Researcher: The target is a CRM domain-containing protein from Archaea. The binder, a nanobody, covers mainly one face of a helix rich in acidic residues, plus a neighboring strand and a few loops. Structures here are computed, and every shift in binding is a prediction, not a measurement. Both chains are numbered sequentially from their first residue.

Target sequence: MFQESNIQLGKQGITDNFIITLRGHFENHKQVKISVLKNARKNKEDVKAYADEILNRMGNKYTYKMVGFTIILRKWRNAVR

Starting nanobody sequence: QVQLVESGGGLVQTGGSLRLSCAASGRTSSISRMGWFRQAPGKEREFVSSISWVVDITFYANSVKGRFTISRDNAKNTVYLQMNSLKAEDTAVYYCAAFELRKEGDGWTMVFNYWGQGTQVTVSS

Predicted structure:
Amino acid sequence: MFQESNIQLGKQGITDNFIITLRGHFENHKQVKISVLKNARKNKEDVKAYADEILNRMGNKYTYKMVGFTIILRKWRNAVR
Amino acid sequence: QVQLVESGGGLVQTGGSLRLSCAASGRTSSISRMGWFRQAPGKEREFVSSISWVVDITFYANSVKGRFTISRDNAKNTVYLQMNSLKAEDTAVYYCAAFELRKEGDGWTMVFNYWGQGTQVTVSS
Repeated sequence: MFQESNIQLGKQGITDNFIITLRGHFENHKQVKISVLKNARKNKEDVKAYADEILNRMGNKYTYKMVGFTIILRKWRNAVR
Repeated sequence: QVQLVESGGGLVQTGGSLRLSCAASGRTSSISRMGWFRQAPGKEREFVSSISWVVDITFYANSVKGRFTISRDNAKNTVYLQMNSLKAEDTAVYYCAAFELRKEGDGWTMVFNYWGQGTQVTVSS
């Protein structure tokens, strides 16, 4: 049984430290839920922009989906085409 | 197919400024964001800055925050990087990048990333 990992994305946005923290979570998890806090967003388009940037920084072994204002990020063993 | 052409690099003194431009051409309608990476000799390519093509949200590496400003002109398919207060550590080849994402089911994946040929920025004392 694996444990889900959760982190929050606040008003500082996607910083170098956020990316380092996110990579750390994937050392022991295949999925991370990222809750985009109200002070970091106006609407769902902002959430998508954050999710797209996460893929930019994390690479092609990752996919995401959005549920409300939460980004569900998943790591795969092989690059996703 | 997307082609990216950078311009605006050069030689500048410490404390000076440069403005980089990157024009995108070809099948640009699927690009979700553009940005800049840089690579100094003997080092890995590192993130500098990026901007969403849809919303007013920008991102910066810690090392450039406060000194660099990214902006875009959607009508010209162009992204800009204003670089102020330049330091020797900013010396690198600067690459423009664009990313294409695709929706598959209820999720998103990165399909392609496109890179320019790079423009040299050299900061001397």

How does the starting design sit on that surface?

Modeller: The target's helix from Glu45 to Arg57 is the center of it. The binder's CDR2 lies along this helix, with Val55, Ile57 and Phe59 supplying greasy contacts. Arg33 in CDR1 forms a salt bridge with the target's Glu53. CDR3 reaches past the helix to the strand at Thr63 to Lys65.

Researcher: The first step puts arginine in place of Phe59, in CDR2. The phenylalanine rests on the target's Ile14, Tyr50 and Glu53. Does the swap make this a weaker binder?

Modeller: Yes, a much weaker one, by prediction. The model can't place the variant confidently, so there are no new contacts to read. A likely reason is that a charged side chain is a poor substitute for an aromatic one beside Ile14 and Tyr50.

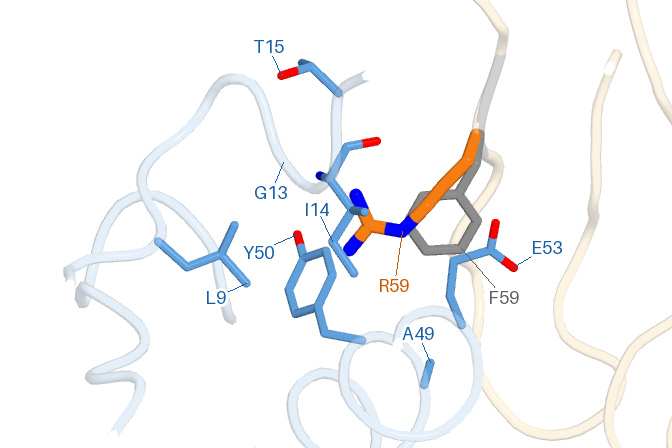
Arginine (orange) in place of Phe59 (gray), laid onto the earlier design's pose near the target's Ile14, Tyr50 and Glu53 (blue). These views use one predicted model apiece and draw its polar contacts as dashes; a bond that most other predictions lack is treated as absent in the text.

Researcher: So Phe59 stays. Next is histidine in place of Ser50, also in CDR2, where the serine hydrogen-bonds to the target's Glu53. Is this variant predicted to improve on the working design?

Modeller: No, it's a large step backward. Again no reliable placement emerges. Histidine is much bulkier than serine, so space may be the problem.

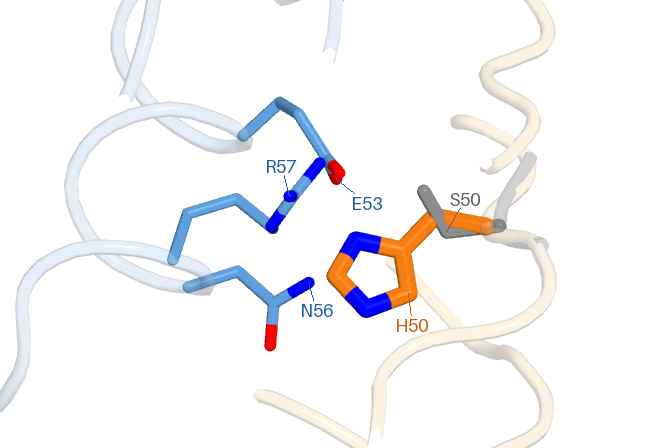
Histidine in place of Ser50, laid onto the earlier design's pose, with the target's Glu53, Asn56 and Arg57.

Researcher: The next step makes two swaps in CDR3: arginine in place of Thr109, which touches the target's Thr63 and Val80, and isoleucine in place of Met110, which touches Gly59 and Asn60. Positive, negative or null for affinity?

Modeller: Positive, most likely, so both swaps carry forward. Arg109 keeps the old contacts, adds Arg81 and hydrogen-bonds to that residue's backbone. Ile110 moves onto the target's Leu55. Nearby, the binder's Ser32 gains a hydrogen bond to Asp52, and Phe99 now touches Asp52 too. The greasy Ile110–Leu55 contact may help, but the pair doesn't show which swap matters.

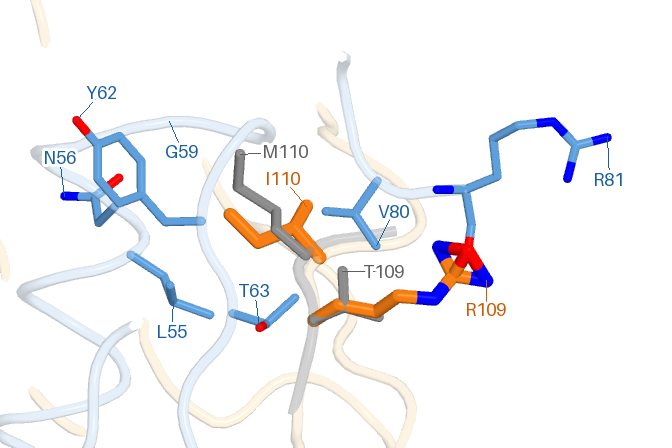
Arginine in place of Thr109 and isoleucine in place of Met110, near the target's Leu55, Thr63, Val80 and Arg81.

Researcher: On that new working design, proline replaces Ser50, with its hydrogen bond to Glu53, and phenylalanine replaces Asp106, a CDR3 residue in a salt bridge with the target's Lys65. Is predicted affinity left intact?

Modeller: No, it drops sharply. Pro50 still touches Glu53, while Phe106 shifts to the target's Trp76 and bonds through its backbone to Thr63. Arg109 loses its hydrogen bond and sits near Arg81, like charge to like. That repulsion may contribute, but the two swaps can't be separated.

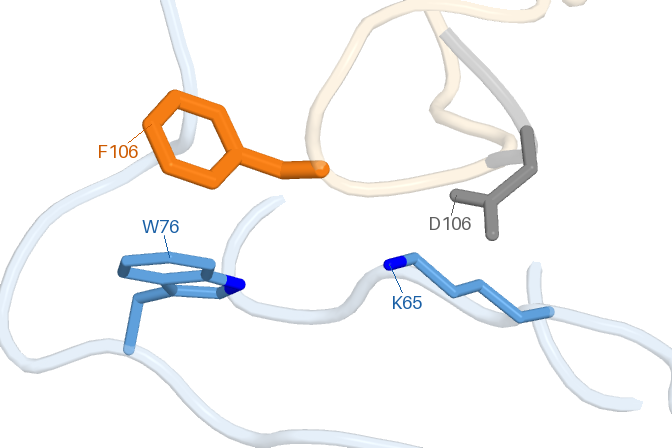
Phenylalanine in place of Asp106, with the old binder laid onto the new pose, near the target's Lys65 and Trp76.

Researcher: Now tyrosine in place of Val55, which rests on the target's Glu45, together with phenylalanine in place of Ile110, which rests on Leu55. Affinity-enhancing, reducing or neutral?

Modeller: Affinity-reducing, and strongly so in the prediction. Neither new side chain gets a trustworthy position. Both are larger than what they replace, so crowding is a reasonable guess, though either one could be responsible.

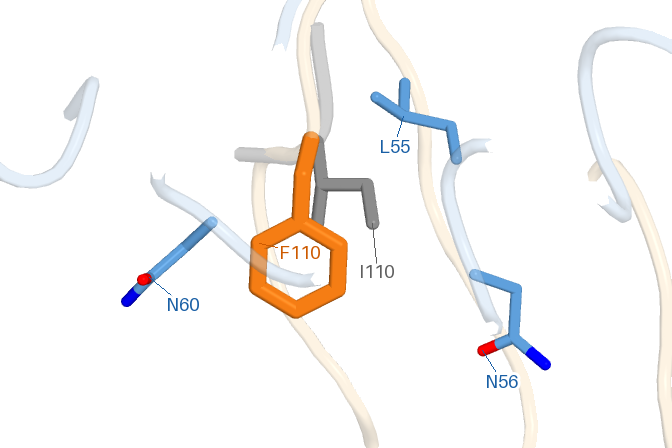
Phenylalanine in place of Ile110, with the target's Leu55, Asn56 and Asn60.

Researcher: The working design is unchanged, then. The next step has alanine in place of Ser50, giving up the hydrogen bond to Glu53, and glutamine in place of Phe99, a CDR3 residue lying against the target's Asp52 and Asn56. Does predicted recognition improve?

Modeller: No, it's about the same. Ala50 hardly meets Glu53. Gln99 trades its contact with Asp52 for a hydrogen bond to Asn56, and the binder's Leu101 picks up Leu55. Those gains may offset the losses.

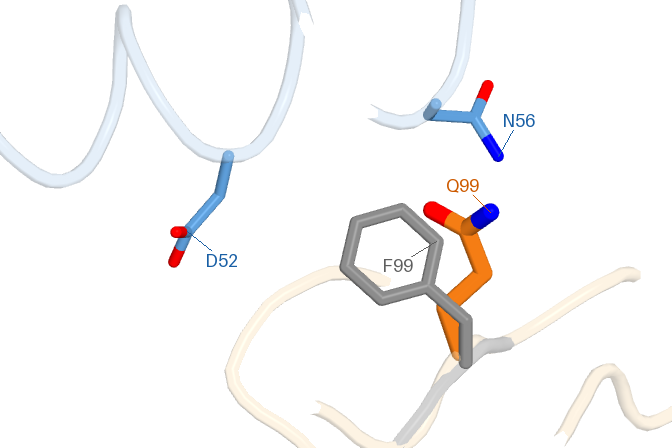
Glutamine in place of Phe99, beside the target's Asp52 and Asn56.

Researcher: Neither is kept. Tyrosine then replaces Trp108, in CDR3. The tryptophan covers the target's Lys48 and Tyr64 and pairs with Tyr64 backbone to backbone. Is this a weaker binder?

Modeller: Not weaker, just equivalent, as far as the prediction shows. Tyr108 repeats every one of those contacts, probably because it is also a large aromatic. The tryptophan stays.

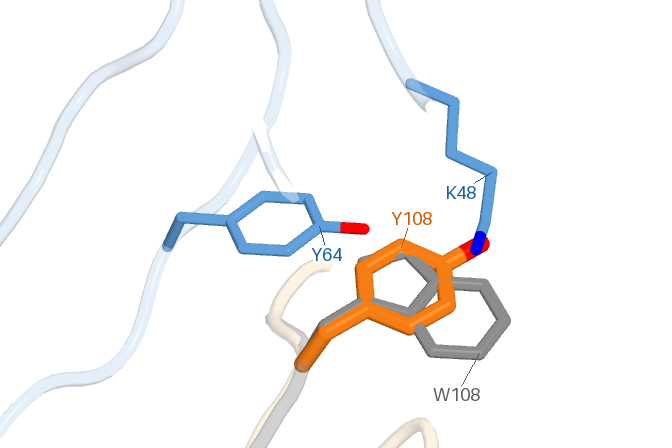
Tyrosine in place of Trp108, with the target's Lys48 and Tyr64.

Researcher: Next, tyrosine in place of Ile57, the CDR2 residue that sits on the target's Asp46 and Tyr50. Is it predicted to better the working design?

Modeller: No, it falls far behind. Tyr57 actually gains a hydrogen bond to Asp46 and a contact with Ala49. Elsewhere, Ser32 loses its bond to Asp52, Phe47 leaves Glu53 and Val55 leaves Glu45, while Leu101 gains Leu55. The larger ring may disturb its neighbors, but these contacts don't fully explain so big a drop.

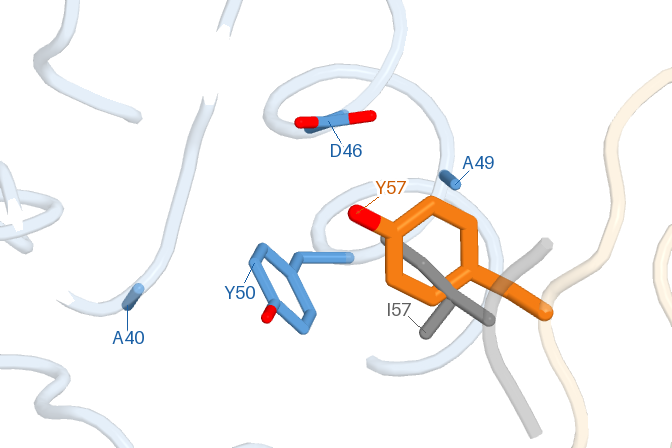
Tyrosine in place of Ile57, near the target's Asp46, Ala49 and Tyr50.

Researcher: Ile57 remains. Now threonine in place of Gly107, in CDR3, where the glycine only grazes the target's Tyr64 and Lys65. Positive, negative or null?

Modeller: Positive, most likely, and the threonine joins the working design. Thr107 settles against the target's Thr63, and the neighboring Asp106 makes closer contact with Lys65. Glycine has no side chain to offer, so the added surface is the probable benefit.

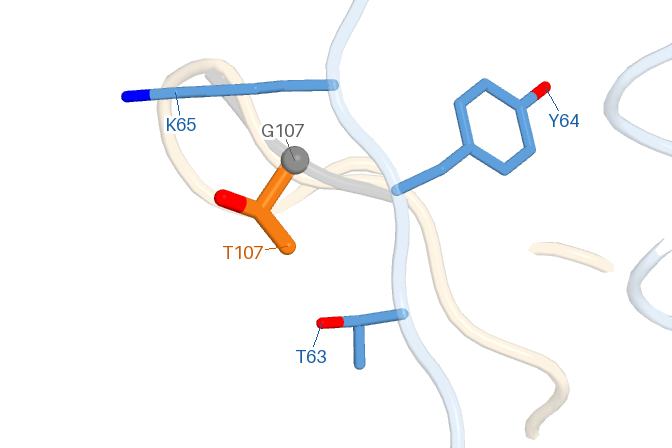
Threonine in place of Gly107, near the target's Thr63, Tyr64 and Lys65.

Researcher: With Thr107 in place, alanine replaces Ser32, the CDR1 residue hydrogen-bonded to the target's Asp52. Does the predicted affinity survive?

Modeller: Yes, it's essentially intact, and the swap isn't adopted. Ala32 makes almost no contact with Asp52, which suggests the lost hydrogen bond is worth little here.

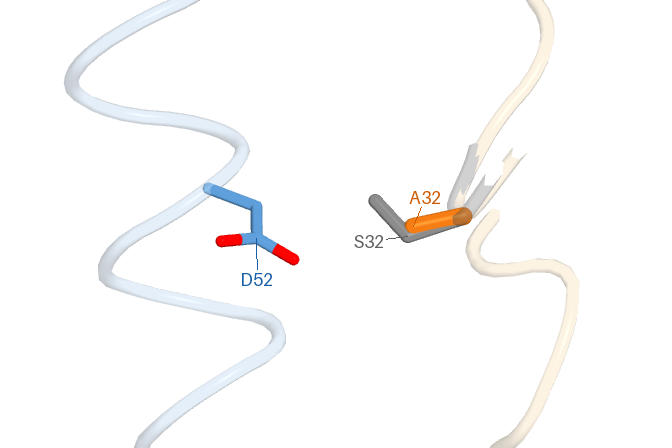
Alanine in place of Ser32, with the target's Asp52.

Researcher: The next step pairs valine in place of Arg33 with leucine in place of Phe99. Arg33 touches the target's Asp52, Glu53 and Asn56, with a salt bridge to Glu53 and a hydrogen bond to Asn56. Phe99 touches Asp52 and Asn56. Enhancing, reducing or neutral?

Modeller: Affinity-enhancing, by prediction, so both carry forward. Val33 keeps only Asp52, and Ser32's hydrogen bond goes as well. In exchange, Leu99 reaches the target's Leu55, as does Leu101, and Ile110 adds Gly59 and Asn60. More greasy contact around Leu55 may outweigh the lost salt bridge, though the two swaps aren't tested apart.

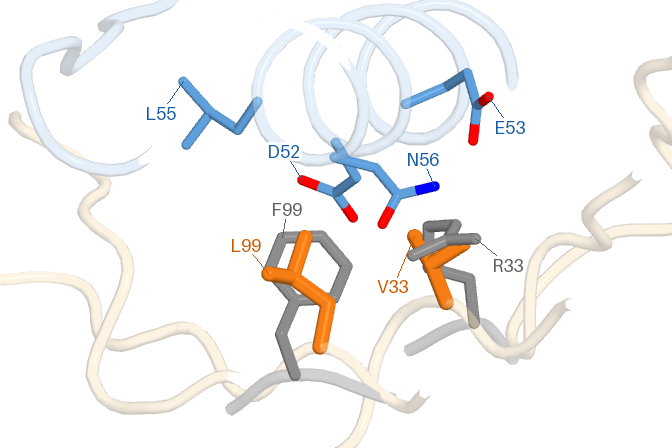
Valine in place of Arg33 and leucine in place of Phe99, near the target's Asp52, Glu53, Leu55 and Asn56.

Researcher: From there, isoleucine replaces Val33, which rests on Asp52, and tyrosine replaces Trp108, still on Lys48 and Tyr64. Is recognition predicted to improve?

Modeller: No, it's unaffected. Ile33 extends to Glu53, Phe47 touches Glu53 too, and Tyr108 reproduces the tryptophan's contacts. Valine and isoleucine are similar in character, which fits the small effect. Neither swap is kept.

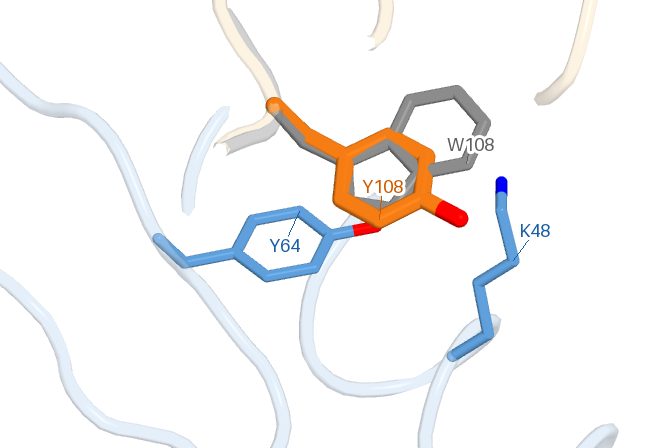
Tyrosine in place of Trp108, in the variant that also has isoleucine at 33, with the target's Lys48 and Tyr64.

Researcher: What about tyrosine for Trp108 alone on this working design, with the same Lys48 and Tyr64 contacts at stake? A weaker binder?

Modeller: Not weaker; the prediction is again a tie. The contacts are the same, including the backbone pairing, so one aromatic seems to serve as well as the other. Trp108 stays.

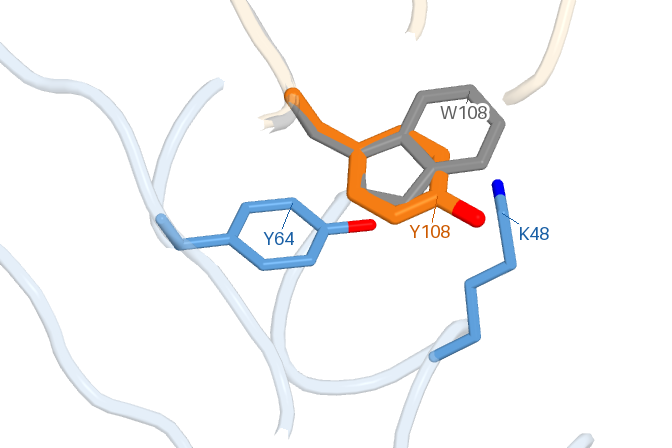
Tyrosine in place of Trp108 as a single swap, with the target's Lys48 and Tyr64.

Researcher: Now that tyrosine comes with threonine in place of Arg109, which touches the target's Val80 and Arg81 and hydrogen-bonds to the Arg81 backbone. Is it a predicted improvement?

Modeller: No, roughly equal, and the working design stands. Thr109 gives up Arg81 but touches Thr63 and Val80, while Tyr108 behaves as before. The arginine's extra hydrogen bond seems to add little in this setting.

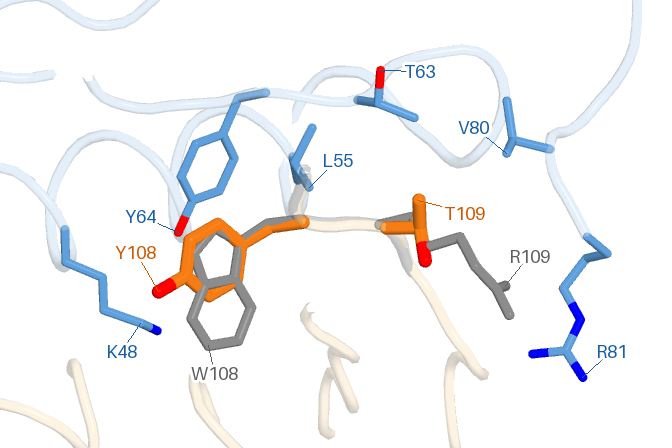
Tyrosine in place of Trp108 and threonine in place of Arg109, near the target's Tyr64, Thr63, Val80 and Arg81.

Researcher: Next, leucine in place of Ile57, on Asp46 and Tyr50, again with tyrosine in place of Trp108, on Lys48 and Tyr64. How do you rate it?

Modeller: Null, most likely, so neither is adopted. Leu57 holds both of the isoleucine's contacts, and Tyr108 holds the tryptophan's. The two residues at 57 are alike in size and greasiness, which probably explains the tie.

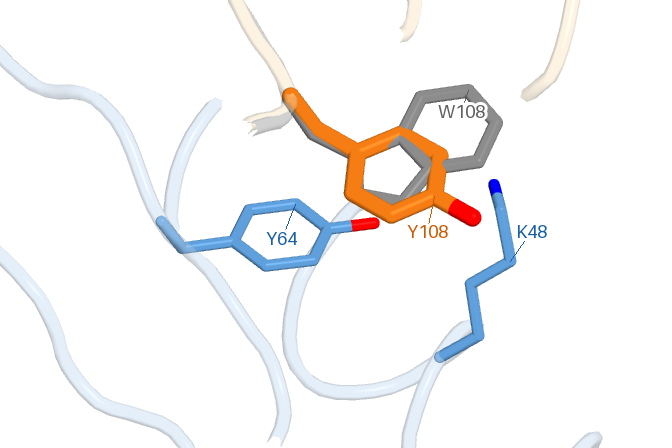
Tyrosine in place of Trp108, in the variant that also has leucine at 57, with the target's Lys48 and Tyr64.

Researcher: And glycine in place of Asp106, breaking its salt bridge with Lys65, alongside tyrosine for Trp108 on Lys48 and Tyr64? Is affinity intact?

Modeller: Yes, it's predicted to hold, though the working design doesn't change. Gly106 only brushes Tyr64 and Lys65, and Tyr108 keeps its contacts. The salt bridge appears to contribute little.

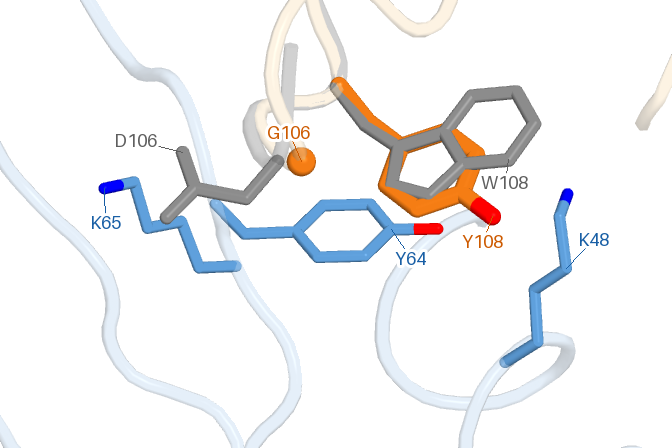
Tyrosine in place of Trp108 and glycine in place of Asp106, near the target's Lys48, Tyr64 and Lys65.

Researcher: Then arginine in place of Ser50, with its hydrogen bond to Glu53, and leucine in place of Thr107, which sits on Thr63. Enhancing, reducing or neutral?

Modeller: Strongly affinity-reducing, by prediction. Arg50 forms a salt bridge with Glu53 and a hydrogen bond to Asn56, but it lies near the target's Arg57, another positive charge. Leu107 moves to Lys65, Val33 loses Asp52 and Leu99 loses Leu55. The bulk and charge at 50 may be the trouble, but Leu107 can't be cleared.

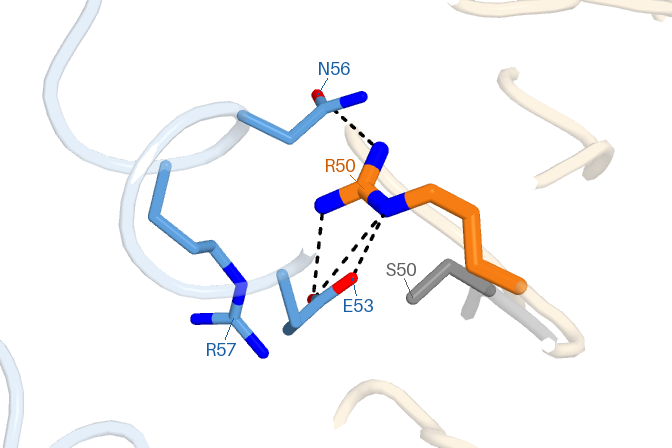
Arginine in place of Ser50, near the target's Glu53, Asn56 and Arg57.

Researcher: Both are dropped. Now isoleucine in place of Leu101, which rests on Asp52 and Leu55, and lysine in place of Asp106, the salt-bridge partner of Lys65. Does recognition improve?

Modeller: No, the prediction barely moves, and neither swap is kept. Ile101 makes the same two contacts, while Lys106 only skims Tyr64 and Lys65. Leucine and isoleucine are close in size and greasiness, and losing the salt bridge again seems to cost little.

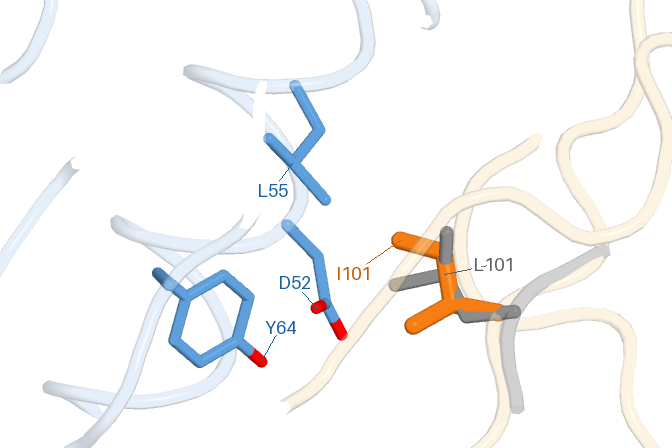
Isoleucine in place of Leu101, with the target's Asp52, Leu55 and Tyr64.

Researcher: Which design ends up best overall?

Modeller: The one carrying Val33, Leu99, Thr107, Arg109 and Ile110. It is predicted to bind far better than the start, with a confidently modelled interface, though whether it really binds is unknown.

Best design sequence: QVQLVESGGGLVQTGGSLRLSCAASGRTSSISVMGWFRQAPGKEREFVSSISWVVDITFYANSVKGRFTISRDNAKNTVYLQMNSLKAEDTAVYYCAALELRKEGDTWRIVFNYWGQGTQVTVSS

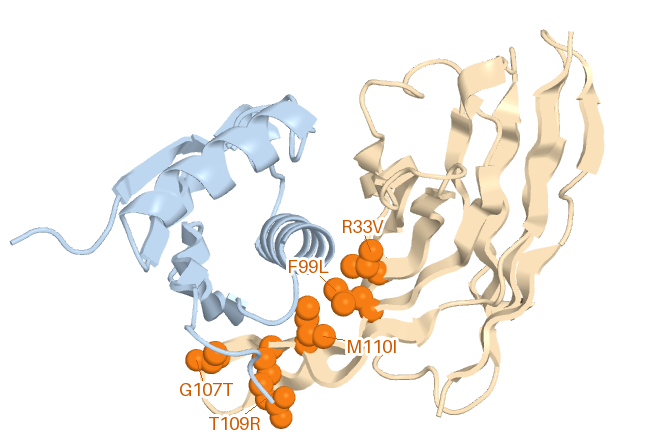
The whole complex, target pale blue and binder pale orange, with the side chains that differ from the start as orange spheres.

Researcher: What does this target want from a binder, then?

Modeller: Along the acidic helix, the predictions favor greasy side chains of the right size. Position 59 wants its phenylalanine, not a charge. Position 57 accepts isoleucine or leucine but not tyrosine. Position 50 wants something small, serine or alanine: histidine alone is costly, and proline and arginine both appear in failing pairs. Valine at 55 and isoleucine at 110 are best left alone, since enlarging both together goes badly.

Around the target's Leu55, medium-sized greasy residues at 99, 101 and 110 look favorable, with valine or isoleucine at 33. On the strand side, 108 needs a large aromatic, tryptophan or tyrosine, and threonine at 107 beats glycine. Polar contacts matter less than they appear to: the hydrogen bond from Ser32 and the salt bridge from Asp106 can go at little predicted cost, and Arg109 can return to threonine. The main thing to avoid is bulk or charge forced in against the helix, even when it brings a new hydrogen bond or salt bridge.